Researcher: The target is a thioredoxin domain-containing protein from Poaceae.

Target sequence: MARRLCRLPRLLLPLAAAPKHQPRLPAIPALNPSPAARLRPSSSPTPTPSLPAFPRLFSSSSAGDSSMVVVGSADSYEDIHAKVQAEKLPAVFYYTAVWCGPCRAMAPVIEKMSRQYPKIPVYKVDIDMEGLGTRLSNLKIFSIPTFHFYHKGEKSSEVVGADVKKLEAAMESLHKQQ

Starting minibinder sequence: QLPRETREAARKILESGDDSNEFLMFRIVAQEHVGVSREVIREIRRNYDSEVRRDIIEFLRELLQ

In silico complex, binder last:
């Protein structure tokens, strides 16, 4: 294979100590805005917890009125995915990111669908979670929002993109197969 | 080497002009084929603007050459 260099884009050069700096770049972060001044890092902050009232134990089944399950880690994602397959469960996996405008437009739609069909769990997966990269590539998640629909533990359909009508039809179709 | 499916997806994304998916594809390639750390990707996202977007598009186009 000839040598084909995948050339680093310019936005990475400053991090690599490029020979020519463009000042504006520093927006980079690498700099800690430092202000050394901000180096207050003496994390004296106390973790003084005031108890207690602990919402934590109540999980979500409540108030939010959203019946979606927010997946909190790559390990939880893999456990959920394995359980769906092993127990032959219905599920919808909704892949999204906070910076995705079309995803924000779809959020109320998928929330409504989740409430309308409570027997079908909807798992919200933030693609920026650490540890998902290989899995996302294996699932070919190259666009967001993306919705994967599982019936009896197997992926039966998908909706790619912010298509309300397709999402509604896919949810209803999965519901009717339950 | 970039898998064929990834190249095809990148081409479709560039044709669509969807900036969210341009960034997603950039992240996939940068992390998996260049080895860019997650922290660097987050800083690029945090400082995202039209100049960054242009650089991302250029990066993706060069990979398709």
């Amino acid at each position: 294979m000839a040598r084909r260099l995948c050339r680093l884009p310019r936005l990475l050069l400053p991090l690599a100590a490029a020979p020519k700096h463009q000042p504006r770049l520093p927006a980079i972060p690498a700099l800690n805005p430092s202000p050394a001044a901000r180096l207050r890092p003496s994390s004296s902050p106390t973790p003084t917890p005031s108890l207690p009232a602990f919402p934590r134990l109540f999980s979500s089944s409540s108030a939010g009125d959203s019946s979606m399950v927010v997946v909190g880690s790559a390990d939880s994602y893999e456990d959920i995915h394995a359980k769906v397959q092993a127990e032959k469960l219905p599920a919808v996996f909704y892949y999204t990111a906070v910076w995705c405008g079309p995803c924000r437009a779809m959020a109320p739609v998928i929330e409504k669908m989740s409430r309308q069909y409570p027997k079908i769990p909807v798992y919200k997966v933030d693609i920026d979670m650490e540890g998902l990269g290989t899995r996302l590539s294996n699932l070919k998640i190259f666009s967001i929002p993306t919705f994967h629909f599982y019936h009896k533990g197997e992926k039966s359909s998908e909706v790619v993109g912010a298509d309300v009508k397709k999402l509604e039809a896919a949810m209803e179709s999965l519901h009717k197969q339950q | 080497q970039l898998p064929r499916e990834t190249r095809e997806a990148a081409r479709k994304i560039l044709e669509s002009g969807d900036d969210s998916n341009e960034f997603l594809m950039f992240r996939i390639v940068a992390q998996e084929h260049v080895g860019v750390s997650r922290e660097v990707i987050r800083e690029i996202r945090r400082n995202y603007d039209s100049e960054v977007r242009r650089d991302i598009i250029e990066f993706l186009r060069e990979l398709l050459q």

Modeller: Every structure and outcome here reflects a computed view of the interface rather than a laboratory measurement.

Researcher: With the starting binder as the template, what does Glu5Gln/Ala9Trp do?

Modeller: Computed binding goes down sharply. In the binder's first helix, Glu5 forms a salt bridge with target Lys140 and Ala9 rests against target Phe142. The mutant cannot be placed reliably. Lost charge or crowding by tryptophan could each be responsible.

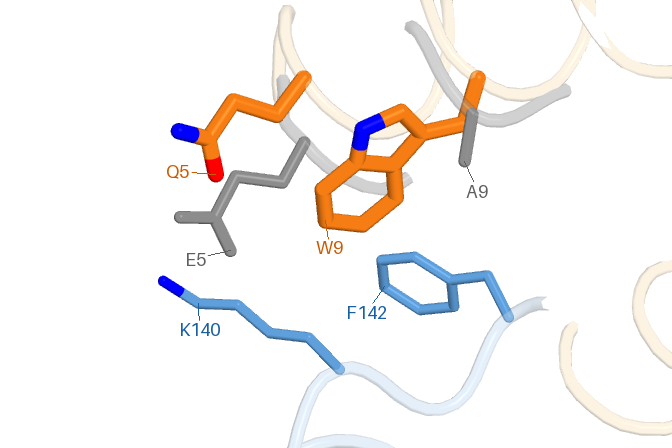
Glu5Gln/Ala9Trp is laid onto the template's pose near target Lys140 and Phe142, with old side chains gray, new ones orange and target residues blue. Dashes in these pictures mark polar contacts in a single prediction; the text counts only contacts that most of the models share.

Researcher: What about Phe59Val, in the fourth helix?

Modeller: It is predicted to be tolerated, without a gain, so the template stays. Phe59 lies against target Pro9, whereas the smaller valine only grazes target Leu8. Binder Val36 also loses target Leu12, so these contacts seem dispensable here.

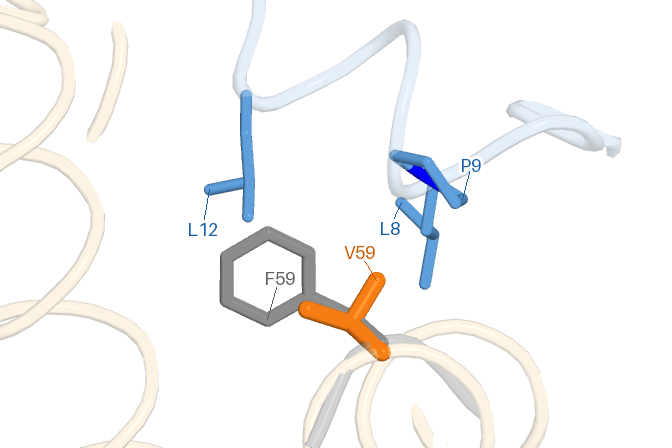
Phe59Val is shown near target Leu8, Pro9 and Leu12, with the old binder laid onto the new pose.

Researcher: And Asn21Tyr/Glu62Tyr?

Modeller: That design is a far poorer predicted binder. Binder Asn21, in the second helix, touches target Ser143 and hydrogen-bonds to the Ile144 backbone, while binder Glu62 meets target Arg7. No dependable pose emerges afterward. Tyrosine may not fit where the short amide reaches the backbone, though neither mutation is isolated.

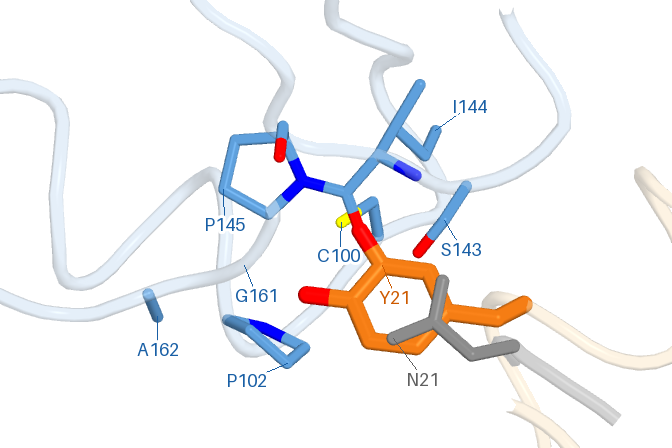
Asn21Tyr is shown with target residues including Ser143, Ile144 and Pro145.

Researcher: How does Glu5Trp/Asp18Val fare?

Modeller: It gives a large predicted loss, and the binder's placement becomes uncertain. Tryptophan cannot keep Glu5's salt bridge to target Lys140, while Asp18, in a binder loop, only brushes target Pro102 beforehand. Either swap of an acid for a hydrophobic residue could be at fault.

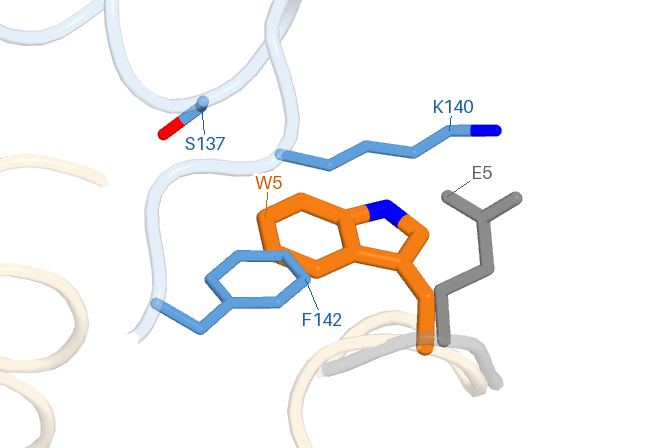
Glu5Trp is laid onto the template's pose beside target Ser137, Lys140 and Phe142.

Researcher: What happens with Val34Phe, in the second helix?

Modeller: Computed binding goes up, and this becomes the template. Valine contacts target Leu8, and the ring reaches Leu5 instead. Binder Phe26, Glu32 and Ile56 pick up target Leu8, Thr134 and Leu11 respectively, while binder Phe59 leaves target Pro9. The larger hydrophobic group may help settle the target's leucine-rich N-terminal stretch.

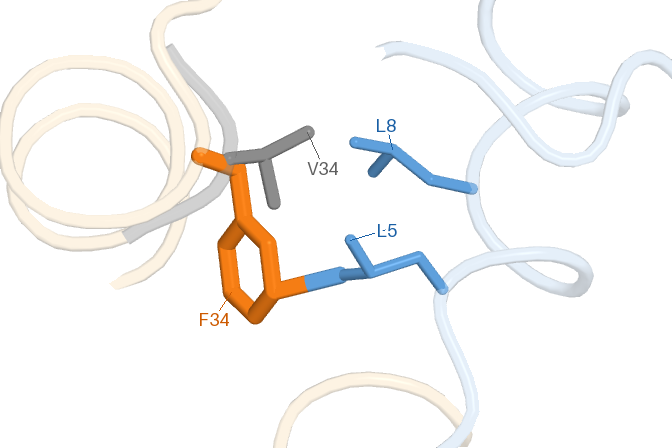
Val34Phe is shown with target Leu5 and Leu8.

Researcher: And Arg38Ala, in the third helix?

Modeller: It is predicted to be damaging. Arg38 hydrogen-bonds to the backbone of target Asp128 and leans on Glu130. Alanine has neither the reach nor a side-chain donor, which probably explains why no clear pose remains.

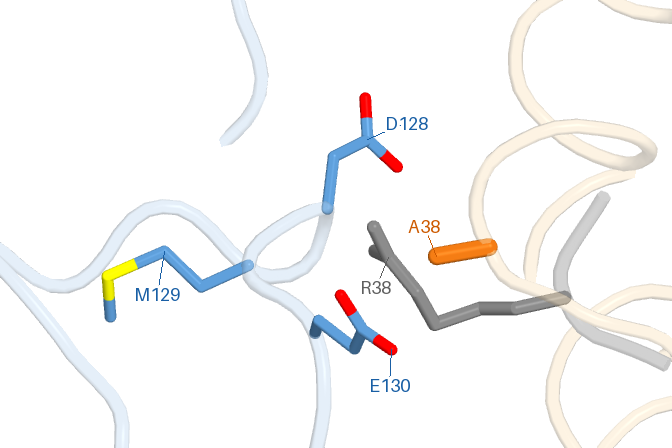
Arg38Ala is shown beside target Asp128, Met129 and Glu130.

Researcher: What does Glu43Arg/Asp55Ala do?

Modeller: It brings a predicted gain, and both mutations enter the template. In the third helix, Glu43 touches target Pro14, whereas arginine hydrogen-bonds to the Ala17 backbone and meets Pro19. In the fourth, Ala55 gives up aspartate's salt bridge to target Arg10 and contact with Leu11. The pose shifts: binder Val40 gains target Ala16, while other contacts go, including binder Phe34's with target Leu5. Arginine's reach may help, but the credit cannot be divided.

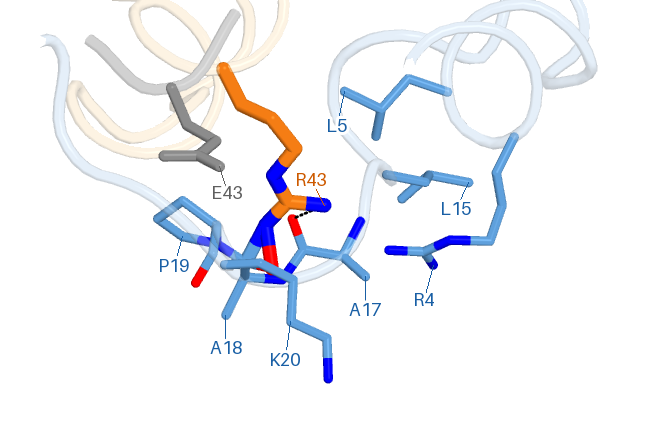
Glu43Arg is shown with target residues including Ala17, Ala18 and Pro19.

Researcher: How about Phe23Ala, in the second helix?

Modeller: Computed binding drops steeply. Phe23 sits against target Trp99, and with alanine the complex has no trustworthy arrangement. That aromatic pairing looks like an anchor that a methyl group cannot replace.

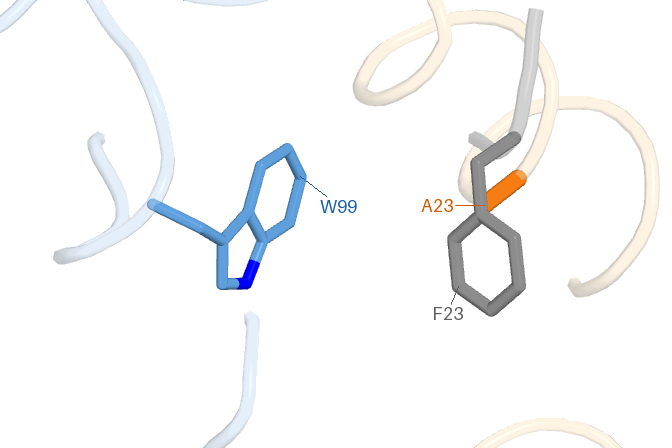
Phe23Ala is shown beside target Trp99.

Researcher: And Phe34Arg/Val52Leu?

Modeller: Predicted binding is about unchanged, so neither is kept. Neither original residue has a steady target contact in this template. In a shifted pose, Arg34 skims target Leu5, Leu52 in the fourth helix meets target Leu11, and binder Arg38 gains a salt bridge to target Glu130. Added contacts need not improve a design.

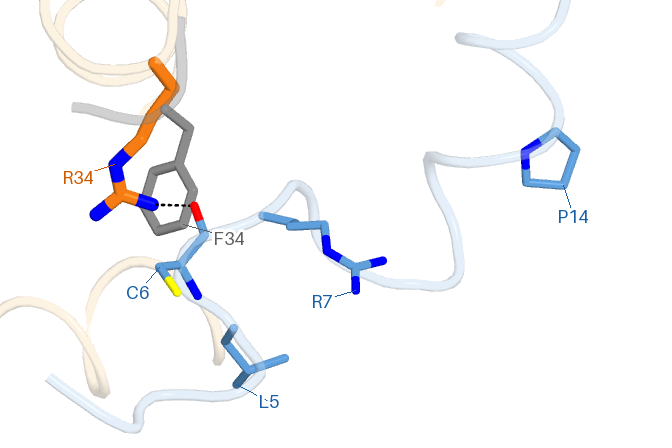
Phe34Arg is shown with target Leu5, Cys6, Arg7 and Pro14.

Researcher: What about Asp49Leu, in the loop before the fourth helix?

Modeller: It is predicted to be severely damaging. Neither side chain holds a target contact, so the interface does not explain this. Aspartate often stabilizes turns, and leucine might disturb the binder's own shape.

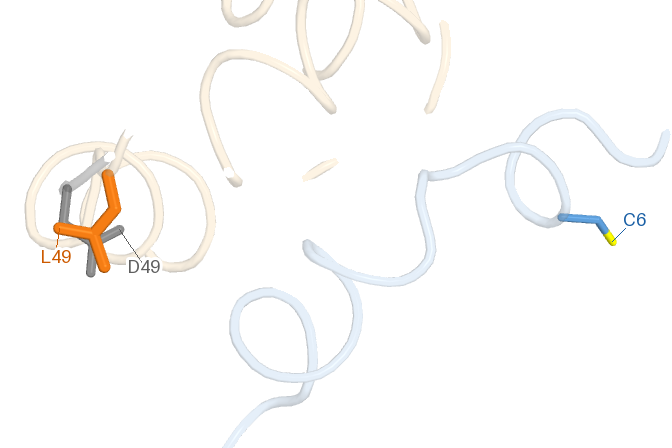
Asp49Leu is shown with target Cys6.

Researcher: What does Arg38His give?

Modeller: A far better predicted binder, which becomes the template. Like arginine, histidine bonds to the backbone of target Asp128 and touches Glu130. Binder Arg27 trades its salt bridge with target Asp128 for a hydrogen bond to the Met129 backbone, and binder Ile28 gains target Leu136 and Ser137. A compact donor may let the binder seat more closely while keeping the bond that alanine cannot make.

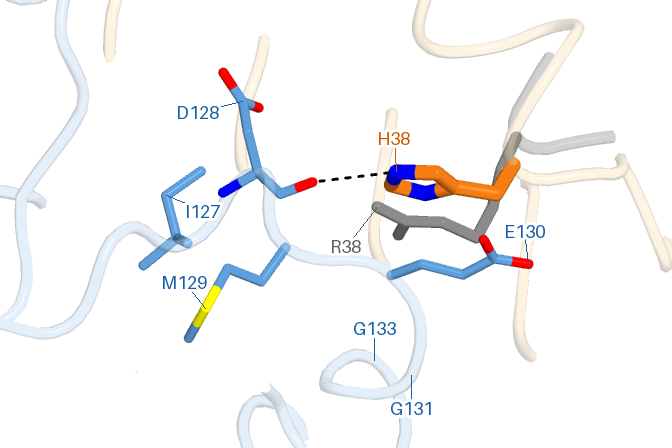
Arg38His is shown with target residues including Asp128, Met129 and Glu130.

Researcher: And Glu5His?

Modeller: It is predicted to be tolerated, and the template stands. Histidine loses the salt bridge but touches target Lys140 and Phe142. Binder Phe59 gains target Leu8, and binder Ile28 loses target Ser137. A negative charge at position 5 therefore seems optional, at least in this template.

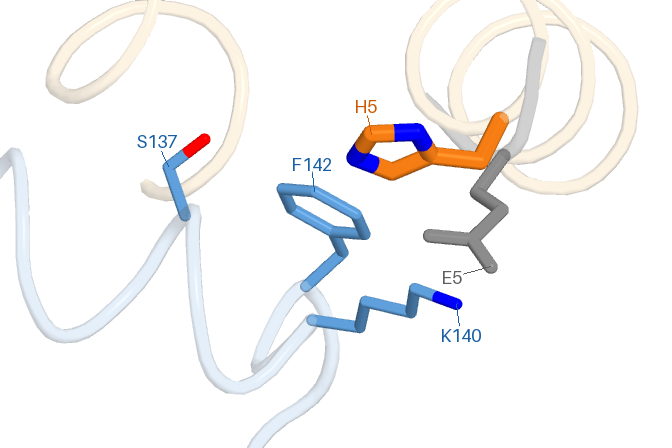
Glu5His is shown near target Ser137, Lys140 and Phe142.

Researcher: How does Glu5Asp/Leu24Phe/Arg27Gln/Val40Ala fare?

Modeller: The set is predicted to be advantageous and joins the template. In the second helix, Phe24 keeps leucine's contacts with target Ile127, Phe142, Ser143 and Ile144, and adds Leu136 and Ile141. Binder Gln27 retains the bond to target Ile127's backbone and bonds to Asp128 in place of Met129. Asp5 preserves the salt bridge to target Lys140, Ala40 still meets target Ala16, and binder Ser20 gains a bond to target Gly101's backbone. Fuller coverage of a hydrophobic patch is a plausible cause, but no mutation is isolated.

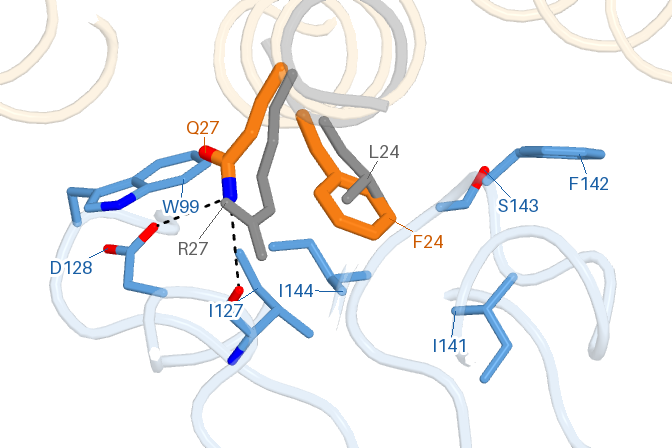
Leu24Phe/Arg27Gln is shown with target residues including Ile127, Asp128, Ile141 and Phe142.

Researcher: What about Thr6Phe/Ile28Phe/Arg43Val/Ala55Phe?

Modeller: Computed binding goes down, and the pose moves. Phe6 presses on target Phe142, which threonine hardly reaches, but Phe28 exchanges target Leu136 and Phe142 for Ser137. Val43 loses arginine's bonds to the target backbone from Leu15 to Ala17. Phe55 meets the target's Ile28, whereas alanine nestles among target Pro9, Leu11 and Leu12. Extra bulk and lost hydrogen bonds may both contribute.

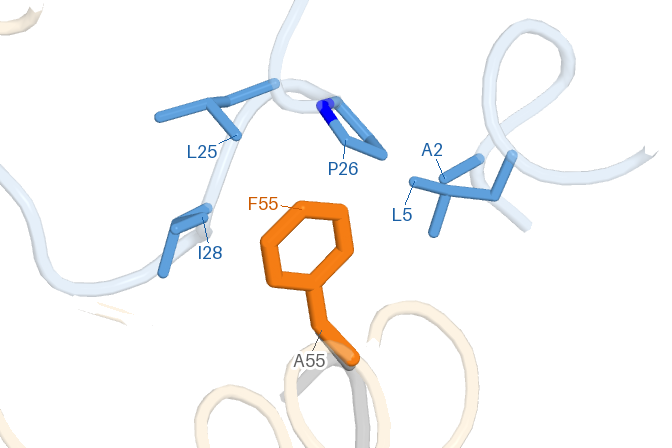
Ala55Phe is shown near target Leu25, Pro26 and Ile28, with the old binder laid onto the new pose.

Researcher: And Asp18Glu/Glu32Asp/Phe34Arg/Glu62Gln?

Modeller: That is a large predicted loss. Binder Glu32 touches target Gly133 and hydrogen-bonds to Thr134, while the shorter aspartate bonds to Ser137 instead. Binder Phe34 and Glu62 both contact target Cys6, but their replacements have no steady partner, nor does Glu18. Releasing Thr134 and Cys6 may be the cost, though the mutations cannot be separated.

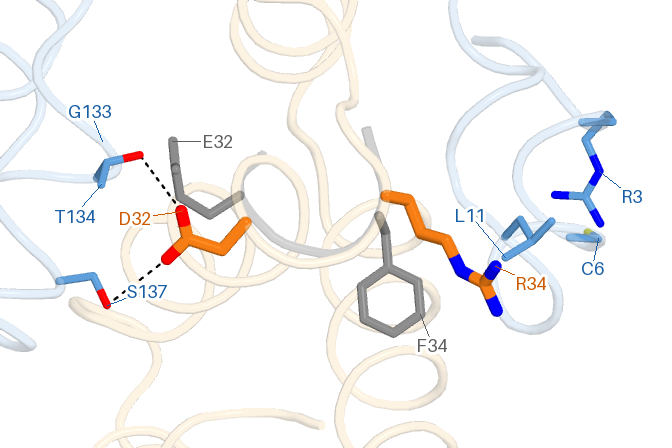
Glu32Asp/Phe34Arg is shown with target residues including Cys6, Thr134 and Ser137.

Researcher: What does Asn47Gly do, in the third helix?

Modeller: It makes a much poorer predicted binder. Asparagine's contact with target Leu15 disappears and the pose shifts, costing binder Ser20 its bond to target Gly101 and binder Phe26 its contact with target Leu12. Glycine removes the side chain and may also loosen the helix.

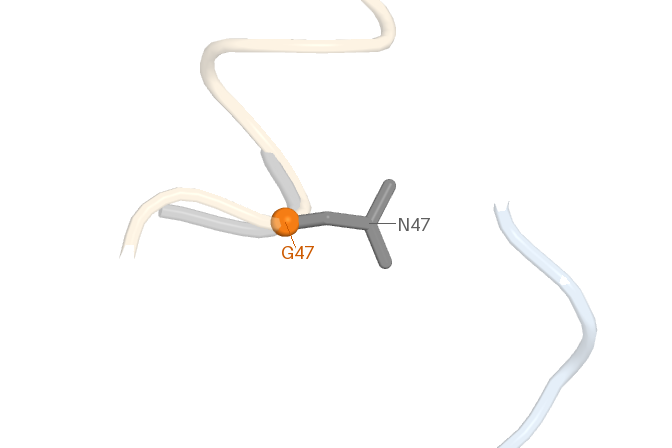
Asn47Gly is shown with the old binder laid onto the new pose.

Researcher: And Glu32Asn/Ile57Val?

Modeller: Computed binding holds about level, so the template stays. Asn32 hydrogen-bonds to the backbone of target Gly133 and Thr134, the residues glutamate engages. Position 57, in the fourth helix, has no steady target contact either way, and binder Ile28 loses target Leu136. Hydrogen bonding seems to matter more than charge at position 32.

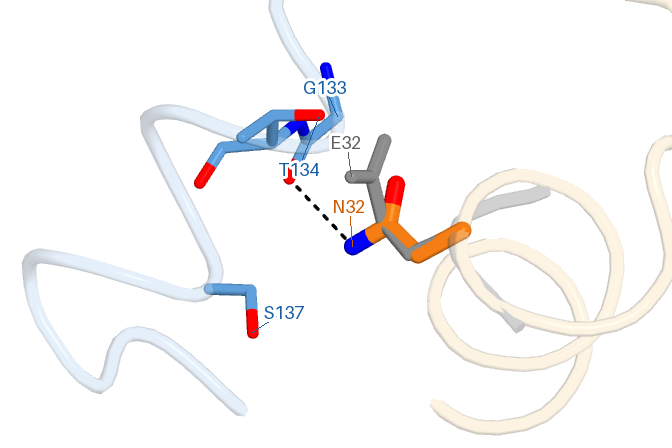
Glu32Asn is shown with target Gly133, Thr134 and Ser137.

Researcher: Which design is best overall?

Modeller: The template carrying Glu5Asp/Leu24Phe/Arg27Gln/Val34Phe/Arg38His/Val40Ala/Glu43Arg/Asp55Ala, a far better predicted binder than the start.

Its sequence is: QLPRDTREAARKILESGDDSNEFFMFQIVAQEHFGVSHEAIRRIRRNYDSEVRRAIIEFLRELLQ

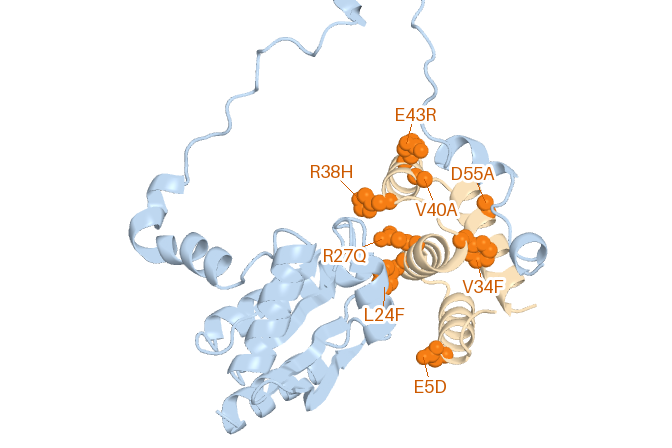
The whole final complex is shown with the target pale blue, the binder pale orange and the mutated side chains as orange spheres.

Researcher: What does this target want from a binder?

Modeller: The predictions favor a hydrophobic face on the second helix, with an aromatic ring at 23 against target Trp99, and Phe24, Met25 and Ile28 around target Phe142. Beside that face, they favor polar side chains that reach the target's backbone: Asn21 to Ile144, Gln27 to Ile127, and glutamate or asparagine at 32 to Thr134. Histidine at 38, bonding to target Asp128's backbone, gives the clearest predicted gain from a single mutation.

Toward the target's N-terminal stretch, they favor binder Phe34 and the pair Arg43 and Ala55, although contacts there vary between designs. Binder position 5 accepts an acid or histidine beside target Lys140.

They disfavor alanine at 23 or 38, glycine at 47, and leucine in place of Asp49, even though that loop residue has no steady target contact. Large aromatics at 9, 21, 28 or 55 and aspartate at 32 also accompany predicted losses, but only alongside other mutations, so those warnings are less certain.